# Reading an antibody interface with YjcQ, one mutant at a time

The target is YjcQ, an uncharacterized protein from Bacillus subtilis: MNKDKLRYAILKEIFEGNTPLSENDIGVTEDQFDDAVNFLKREGYIIGVHYSDDRPHLYKLGPELTEKGENYLKENGTWSKAYKTIKEIKDWIK

The starting binder is an antibody Fv: VH: QVQLVQSGAEVKKPGSSVKVSCKASGGSFDDYYYHWVRQAPGQGLEWIGRILPVKGITNYNQKFKGRATITADKSTSTAYMELSSLRSEDTAVYYCARGASKARHLFDYWGQGTLVTVSS VL: QIQLTQSPSSLSASVGDRVTITCSASSSVLYIYWYQQKPGKAPKAWIYYTDNLASGVPSRFSGSGSGTDYTLTISSLQPEDFATYYCQQYSSSTYTFGGGTKVEIK

Predicted complex (target, then binder):
Amino acid sequence: MNKDKLRYAILKEIFEGNTPLSENDIGVTEDQFDDAVNFLKREGYIIGVHYSDDRPHLYKLGPELTEKGENYLKENGTWSKAYKTIKEIKDWIK
Amino acid sequence: QVQLVQSGAEVKKPGSSVKVSCKASGGSFDDYYYHWVRQAPGQGLEWIGRILPVKGITNYNQKFKGRATITADKSTSTAYMELSSLRSEDTAVYYCARGASKARHLFDYWGQGTLVTVSS
Amino acid sequence: QIQLTQSPSSLSASVGDRVTITCSASSSVLYIYWYQQKPGKAPKAWIYYTDNLASGVPSRFSGSGSGTDYTLTISSLQPEDFATYYCQQYSSSTYTFGGGTKVEIK
């Protein structure tokens, strides 16, 4: 599983307003999802992450990209069409 | 069916203020962004700002910062935009619009527009 | 703040013609959104995420582009396509619109 692709997919889905978003929507493990979200929050790519049950949650409202998050999407712009629906993310990120 | 209904046309003098309302119906109110966009006669569209009612979060076009105030009343499902220190160049149709649920930055529903005329 | 420049500002074409409208951004954007506006009416959502048609938009419309250069194309112009088309972008909590392209039917 490519960590950079998972991070990109989460950013793209938040930007497009496709929240709430969880590991089950993508088809990855809790650990894989939580590692990606925690990275994105810690490194300043996203805000509005809610923590409960010792896990990060991307609820319908709250999650937003920072300017750094938007730039990450722009810097990886060739990935913008790598998948069409959330269900296709798992195959793309392997 | 989502509908945005705006308050009626206004005629104002320079230096005064105007407050335009936008009542949402046919769906949830609190959890969508509501935008204000104006269009001077024969001109293009200009974004003024937005509000997310559930959080009270606002963002403004820097051009209008200090003159525009966007608010929402959750109990009446109504967004408001107040523009102060009016000038003749503020004469425009003022629209409210809602951000889409799945394409957040697309304005999917628009009010009918409110003509504000600023003249001496 | 990112400026969007639309070209041409107006055009006149015949029914059946292929029409292309451009939208150029002053710096790179993620997506372009398009709106159709008829005289005396509010704008309508037309294209989102650069190339996705909003609900009810005829398949003769398409969008394309990336980076700073984007287009809206009408493959076979119809009389009901008389309108002004606006592009729009979002970046850093700010929305901007292009100046519009007025499409007239000969």

Heavy-chain residues carry the prefix H:, light-chain residues L:, and target residues no prefix. Numbering runs sequentially along each chain and follows no antibody scheme. Every statement about binding rests on a computed assessment of a predicted structure, and nothing here is measured.

The site spans helices and loops. The light chain covers the helical part: L:L30, L:Y31 and L:Y90 gather around F15, L:L30 also reaches L73 and K74, and serines of CDR-L3 hydrogen-bond to E67 and E70. The heavy chain mostly faces the loops, where H:D31 pairs with K60, H:V54 rests on L61, and H:Y33 and H:R104 engage E64. Each mutant is made from, and compared with, the best design so far, called the parent.

## 1. S to E at position H:101 and R to W at position H:104

This CDR-H3 double mutant shows essentially unchanged predicted binding, so the parent stays. H:S101 only grazes G17, whereas the glutamate forms a salt bridge with K60. The tryptophan still lies against G17 but gives up the arginine's salt bridge with E64 and its hydrogen bonds to the I14 and P63 backbone. E64 also loses H:Y33 and takes up H:R50 and L:Y90. The gains and losses may cancel.

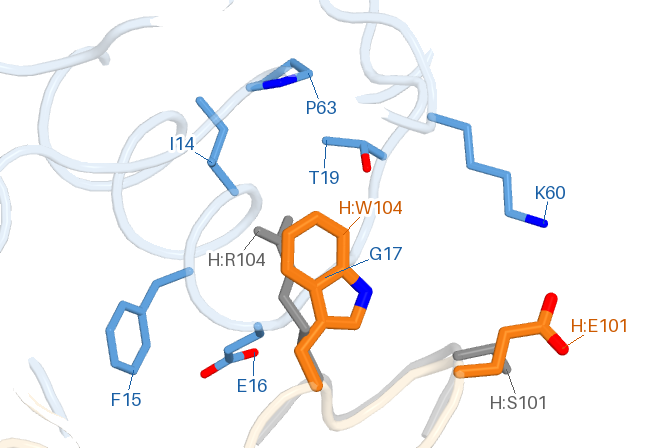
The mutations to H:E101 and H:W104 are shown near I14, G17, K60 and P63, with old side chains gray, new ones orange and target residues blue. Dashes in these pictures mark polar contacts in a single prediction; the text goes by what most predictions agree on, which may be fewer bonds.

## 2. A to V at position H:103

Introduced into CDR-H3, valine gives a predicted affinity that is roughly conserved, and it is not kept. The alanine just brushes E16, and the valine finds no lasting partner, so its added hydrophobic surface appears to go unused. Nearby, H:R104 settles against F15, E64 exchanges partners, and the salt bridge between H:D31 and K60 lapses.

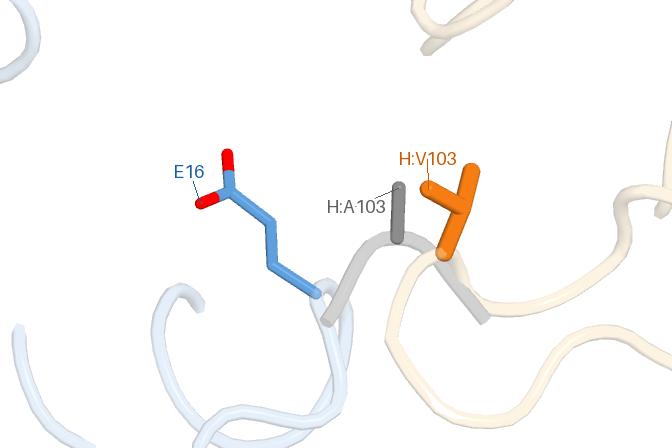
A to V at position H:103 is shown beside E16.

## 3. K to H at position H:102 and S to D at position L:28

Benchmarked against the parent, this mutant ranks about equally for predicted binding and is set aside. H:K102 has only fleeting contact with E16 and N18, and the histidine has no steady contact. In CDR-L1, position L:28 hydrogen-bonds to K74 through its backbone, which aspartate does just as serine does. The new negative charge forms no salt bridge with that lysine.

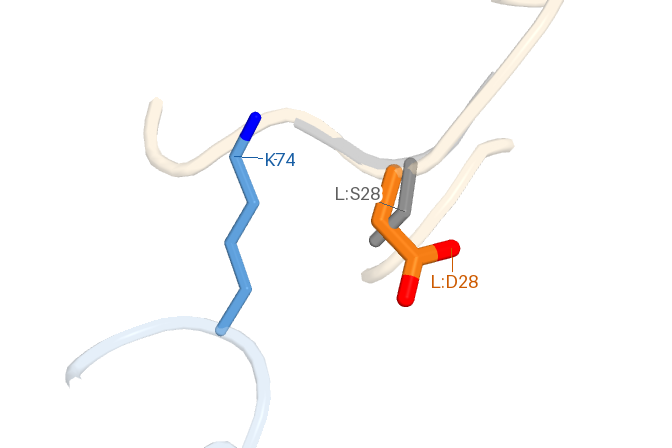
S to D at position L:28 is shown with K74.

## 4. T to P at position L:94

Should this CDR-L3 mutation be made, recognition of the target is predicted to deteriorate sharply, and the parent is retained. The threonine has no steady target contact, and the mutant cannot be placed reliably on the target, so contacts do not explain the result. Proline restricts the backbone and removes an amide hydrogen. It may therefore distort the loop that presents L:Y90, L:S91 and L:S92.

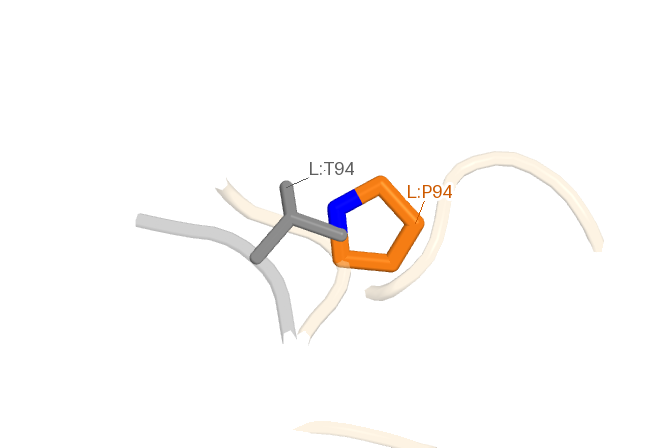
T to P at position L:94 is shown with the old binder laid onto the new pose and no target residue near enough to draw.

## 5. R to F at position H:104

In this binder, phenylalanine is a neutral change for modelled binding and is not adopted. Like tryptophan, it keeps the packing against G17 while losing the arginine's polar links to I14, P63 and E64. H:R50 takes over the salt bridge with E64, and H:L52 meets L61, while H:H105 leaves F15. An alternative partner for E64 may be why such a well-connected arginine can be replaced.

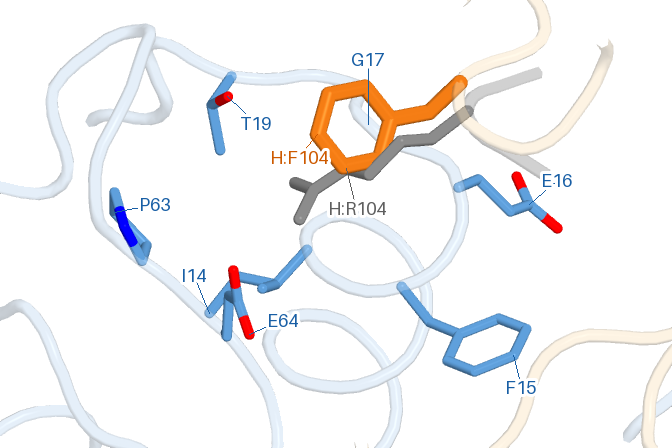
R to F at position H:104 is shown among I14, G17, P63 and E64.

## 6. A to R at position H:103

The modelled interface after this mutation is plausibly as stable as before, and the parent stands. Arginine could in principle pair with E16, yet it only skims that residue, as alanine does. The neighboring H:R104 gains contact with F15. Together with the valine mutant, this suggests that the H:103 side chain has little influence on the interface.

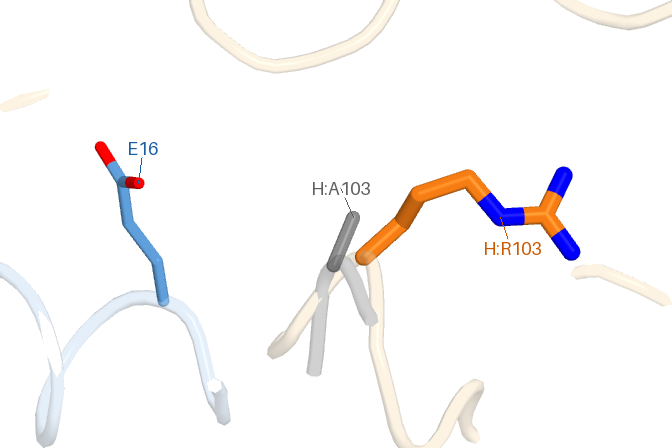
A to R at position H:103 is shown next to E16.

## 7. K to Y at position H:55 and S to E at position H:101

This double mutant shows slightly better predicted binding and becomes the parent. In CDR-H2, H:K55 has no stable partner on the target, whereas the tyrosine ring lies against the hydrophobic L61. H:E101 again pairs with K60. H:R104 yields E64 to H:R50 and trades its hydrogen bond to the I14 backbone for one to the K60 backbone.

Covering a leucine and pairing with a lysine both make chemical sense. Neither mutation is made alone, however, so the small gain belongs to the pair.

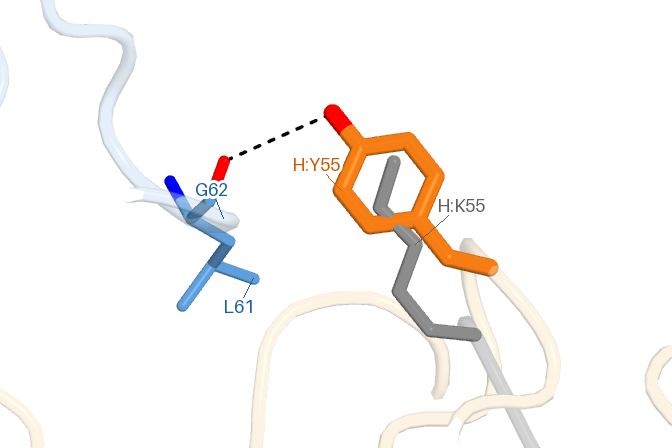
K to Y at position H:55 is shown with L61 and G62.

## 8. S to Y at position L:92

Placed in CDR-L3, tyrosine gives a computed affinity that is about the same, and it is not carried forward. The backbone hydrogen bond to E70 survives, the ring adds packing against E67, E70 and N71, and a hydrogen bond to N71 appears. Across the interface, though, H:R50 and H:E101 lose their salt bridges. Those losses may offset the additions, or covering such polar residues may simply be worth little.

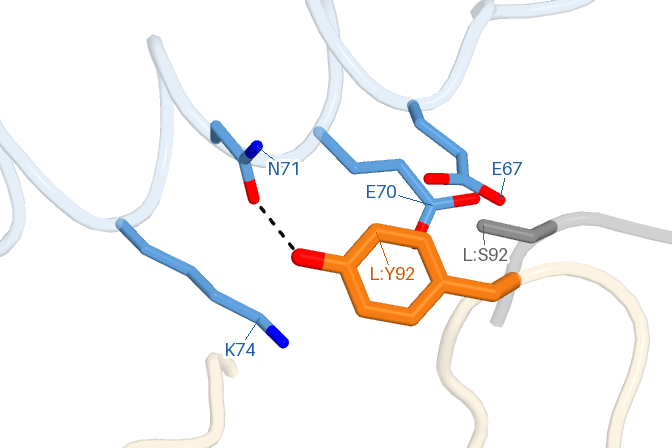
S to Y at position L:92 is shown with E67, E70, N71 and K74.

## 9. R to P at position H:104

Compared with the parent, the proline mutant ranks about level for predicted binding and does not replace it. The arginine's hydrogen bonds to T19 and the K60 backbone disappear, and proline sits against E16 and G17. Every residue tried here touches G17, which suggests that covering this glycine matters more than charge does.

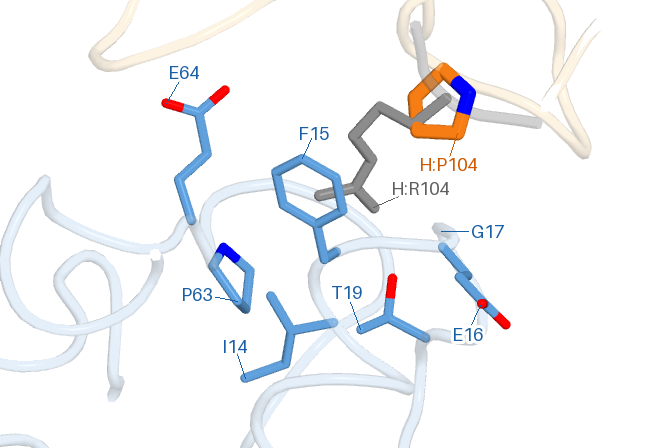
R to P at position H:104 is shown near E16, G17, T19 and E64.

## 10. E to Y at position H:101

With this mutation, recognition of the target is expected to continue largely unaltered, so the glutamate stays. Tyrosine replaces the salt bridge to K60 with packing against that lysine and a hydrogen bond from its own backbone. H:D31 loses its salt bridge to K60 too. Lysine has a long hydrocarbon stem as well as a charged tip, and either seems a workable point of contact.

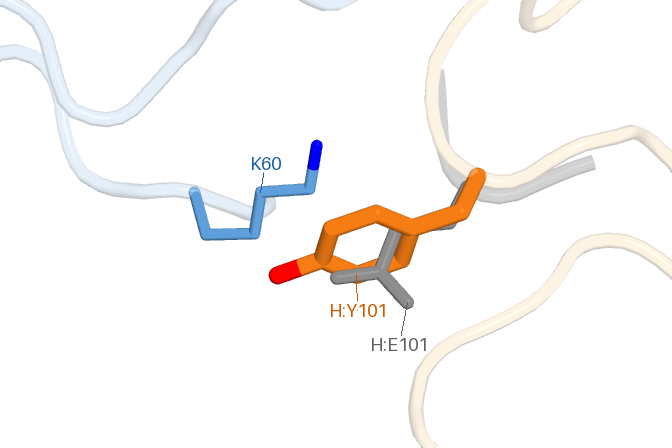
E to Y at position H:101 is shown beside K60.

## 11. H to N at position H:105

Introduced into CDR-H3, asparagine is a neutral change for predicted binding and is left behind. The histidine ring rests on F15, which the smaller amide hardly reaches. H:Y55 also slips off L61 and H:R104 off G17, so even that glycine contact looks dispensable. New hydrogen bonds, from L:Y90 and L:S93 to E64 and from H:R104 to the I14 backbone, may compensate.

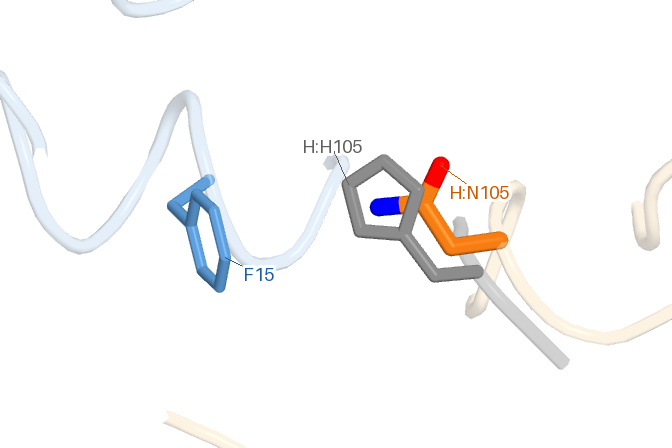
H to N at position H:105 is shown with F15.

## 12. S to F at position L:93

The modelled interface after this CDR-L3 mutation is plausibly far more stable, and the mutant becomes the parent. The serine makes only glancing contact with E64. Phenylalanine lies against E64 and extends to I47, a hydrophobic loop residue that the serine does not reach. Burying that nonpolar surface under an aromatic ring is the likely source of the gain, which comes despite the loss of the salt bridge between H:D31 and K60.

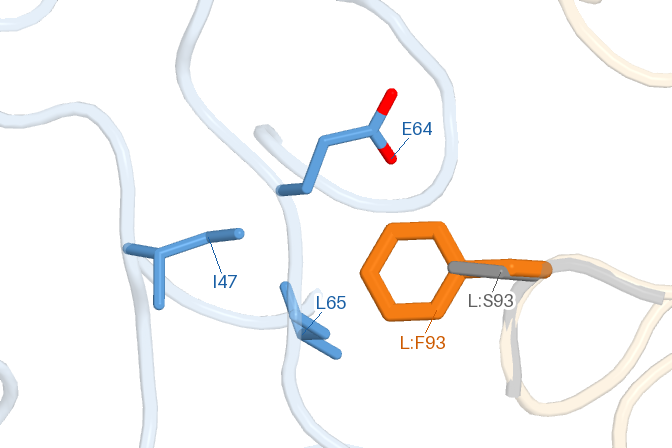
S to F at position L:93 is shown with I47, E64 and L65.

## 13. L to I at position H:52

The isoleucine mutant shows better predicted binding and is the new parent. Both isomers touch L61 from CDR-H2, so the visible difference lies in their neighbors. H:Y33 now packs against L61 and E64, and H:D31 regains its salt bridge with K60. Isoleucine branches closer to the backbone than leucine, and that shape may let the surrounding side chains fit the target more closely.

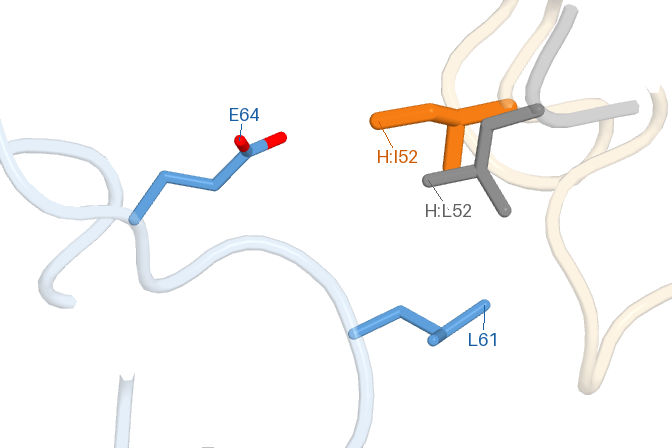
L to I at position H:52 is shown with L61 and E64.

## 14. D to M at position H:31

Introduced into CDR-H1, methionine leaves the predicted affinity about where it was, and the aspartate is kept. Methionine still lies along K60 but cannot form the salt bridge. Elsewhere, L:D51 switches from K81 to K84, L:Y31 bonds to K12, and H:H105 leaves F15. As at H:101, charge pairing with K60 appears optional, perhaps because exposed charges are already well served by water.

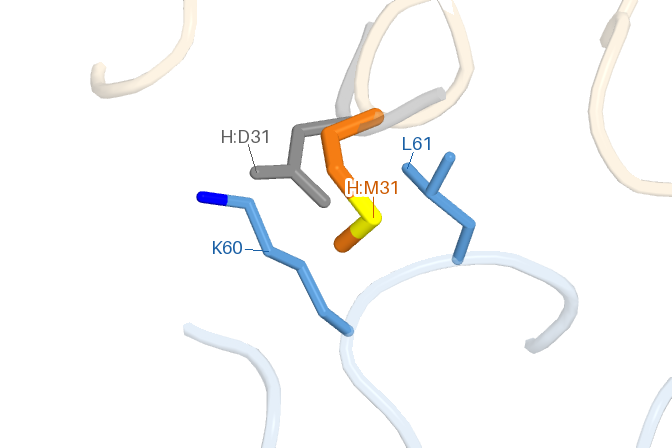
D to M at position H:31 is shown near K60 and L61.

## 15. S to W at position L:28

Set against the parent, the tryptophan mutant ranks lower for predicted binding and is dropped. Its ring contacts L73 and K74, but the backbone hydrogen bond to K74, which serine and aspartate both support, is gone. In the heavy chain, H:I52 parts from L61, H:Y33 from E64, and H:R104 from T19. Some polar contacts form elsewhere, but the bulky ring may shift the Fv enough to cost more than it adds.

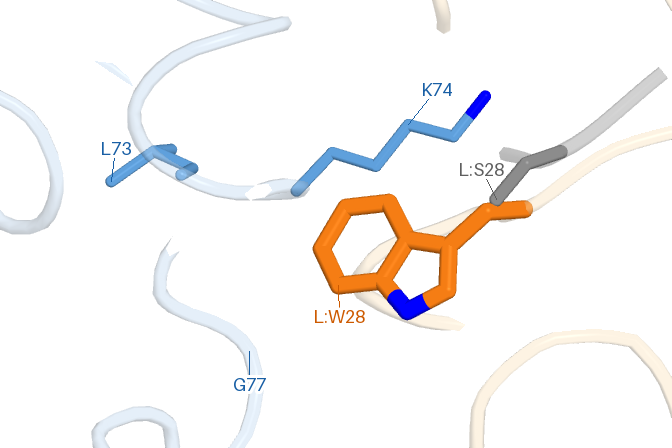
S to W at position L:28 is shown with L73, K74 and G77.

## 16. Y to A at position L:31

Should this CDR-L1 tyrosine become alanine, recognition is predicted to continue much as before, and the parent is unchanged. The tyrosine covers F15 and E16 and hydrogen-bonds to E16, whereas alanine scarcely reaches F15. H:I52 and H:V54 also lose contact with L61, while H:R104 gains a hydrogen bond to the P63 backbone. The contacts do not explain why so much loss is tolerated.

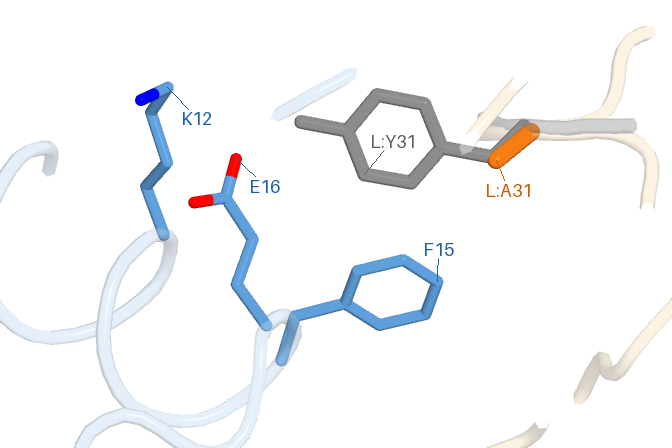
Y to A at position L:31 is shown with K12, F15 and E16.

## 17. D to Y at position H:30 and L to M at position L:30

Together, these mutations are a setback for predicted binding, and neither is kept. Position H:30 stays at the fringe of L61 with either side chain. At L:30, methionine retains the leucine's contacts with F15, L73 and K74 but not with E70, and the heavy chain loses contacts with K60, T19 and F15. The flexible methionine may fill this patch less snugly, although the effects of the two mutations cannot be separated.

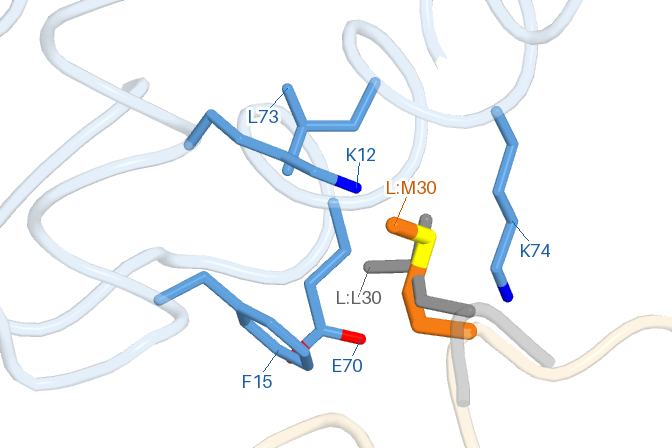
L to M at position L:30 is shown among F15, E70, L73 and K74.

## 18. L to S at position L:30

The computed interface after this mutation is plausibly far less stable, so the leucine stays. Leucine spans F15, E70, L73 and K74, while the small, polar serine only grazes F15 and K74. The loss spreads, as L:F93 leaves I47, H:I52 leaves L61, and H:D31 no longer pairs with K60. This single mutation suggests that L:L30 is a hydrophobic anchor that helps seat the whole Fv.

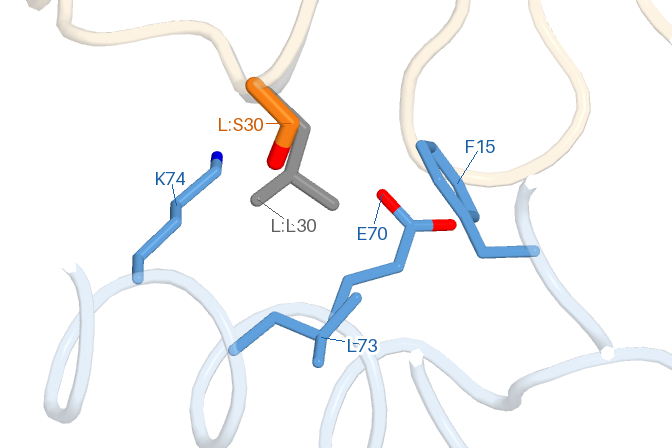
L to S at position L:30 is shown with F15, E70, L73 and K74.

## The best design and what the target favors

The best design is mutant 13: VH: QVQLVQSGAEVKKPGSSVKVSCKASGGSFDDYYYHWVRQAPGQGLEWIGRIIPVYGITNYNQKFKGRATITADKSTSTAYMELSSLRSEDTAVYYCARGAEKARHLFDYWGQGTLVTVSS VL: QIQLTQSPSSLSASVGDRVTITCSASSSVLYIYWYQQKPGKAPKAWIYYTDNLASGVPSRFSGSGSGTDYTLTISSLQPEDFATYYCQQYSSFTYTFGGGTKVEIK

It carries L to I at position H:52, K to Y at position H:55, S to E at position H:101 and S to F at position L:93. Its predicted binding is far better than that of the start, and its interface is modelled with confidence.

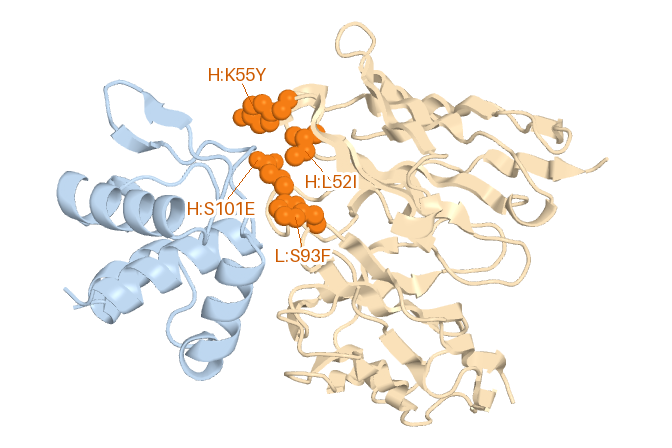
The final complex is shown with the target pale blue, the binder pale orange and the side chains that differ from the start as orange spheres.

The predictions favor well-fitted hydrophobic side chains on three patches of YjcQ. Leucine at L:30 suits the helical surface around F15 and L73, and phenylalanine at L:93 reaches I47. Isoleucine at H:52 sits on L61, accompanied by H:Y33, H:V54 and H:Y55, although the last of these is tested only as part of a pair.

The polar contacts appear more negotiable. K60 accepts either acidic partners or packing side chains at H:31 and H:101, E64 moves readily between partners, and H:104 tolerates arginine, aromatic rings or proline. Larger side chains at H:103 or L:92 bring no predicted benefit.

The predictions argue against a small polar residue at L:30, proline at L:94, and tryptophan at L:28, where a small side chain preserves the backbone hydrogen bond to K74.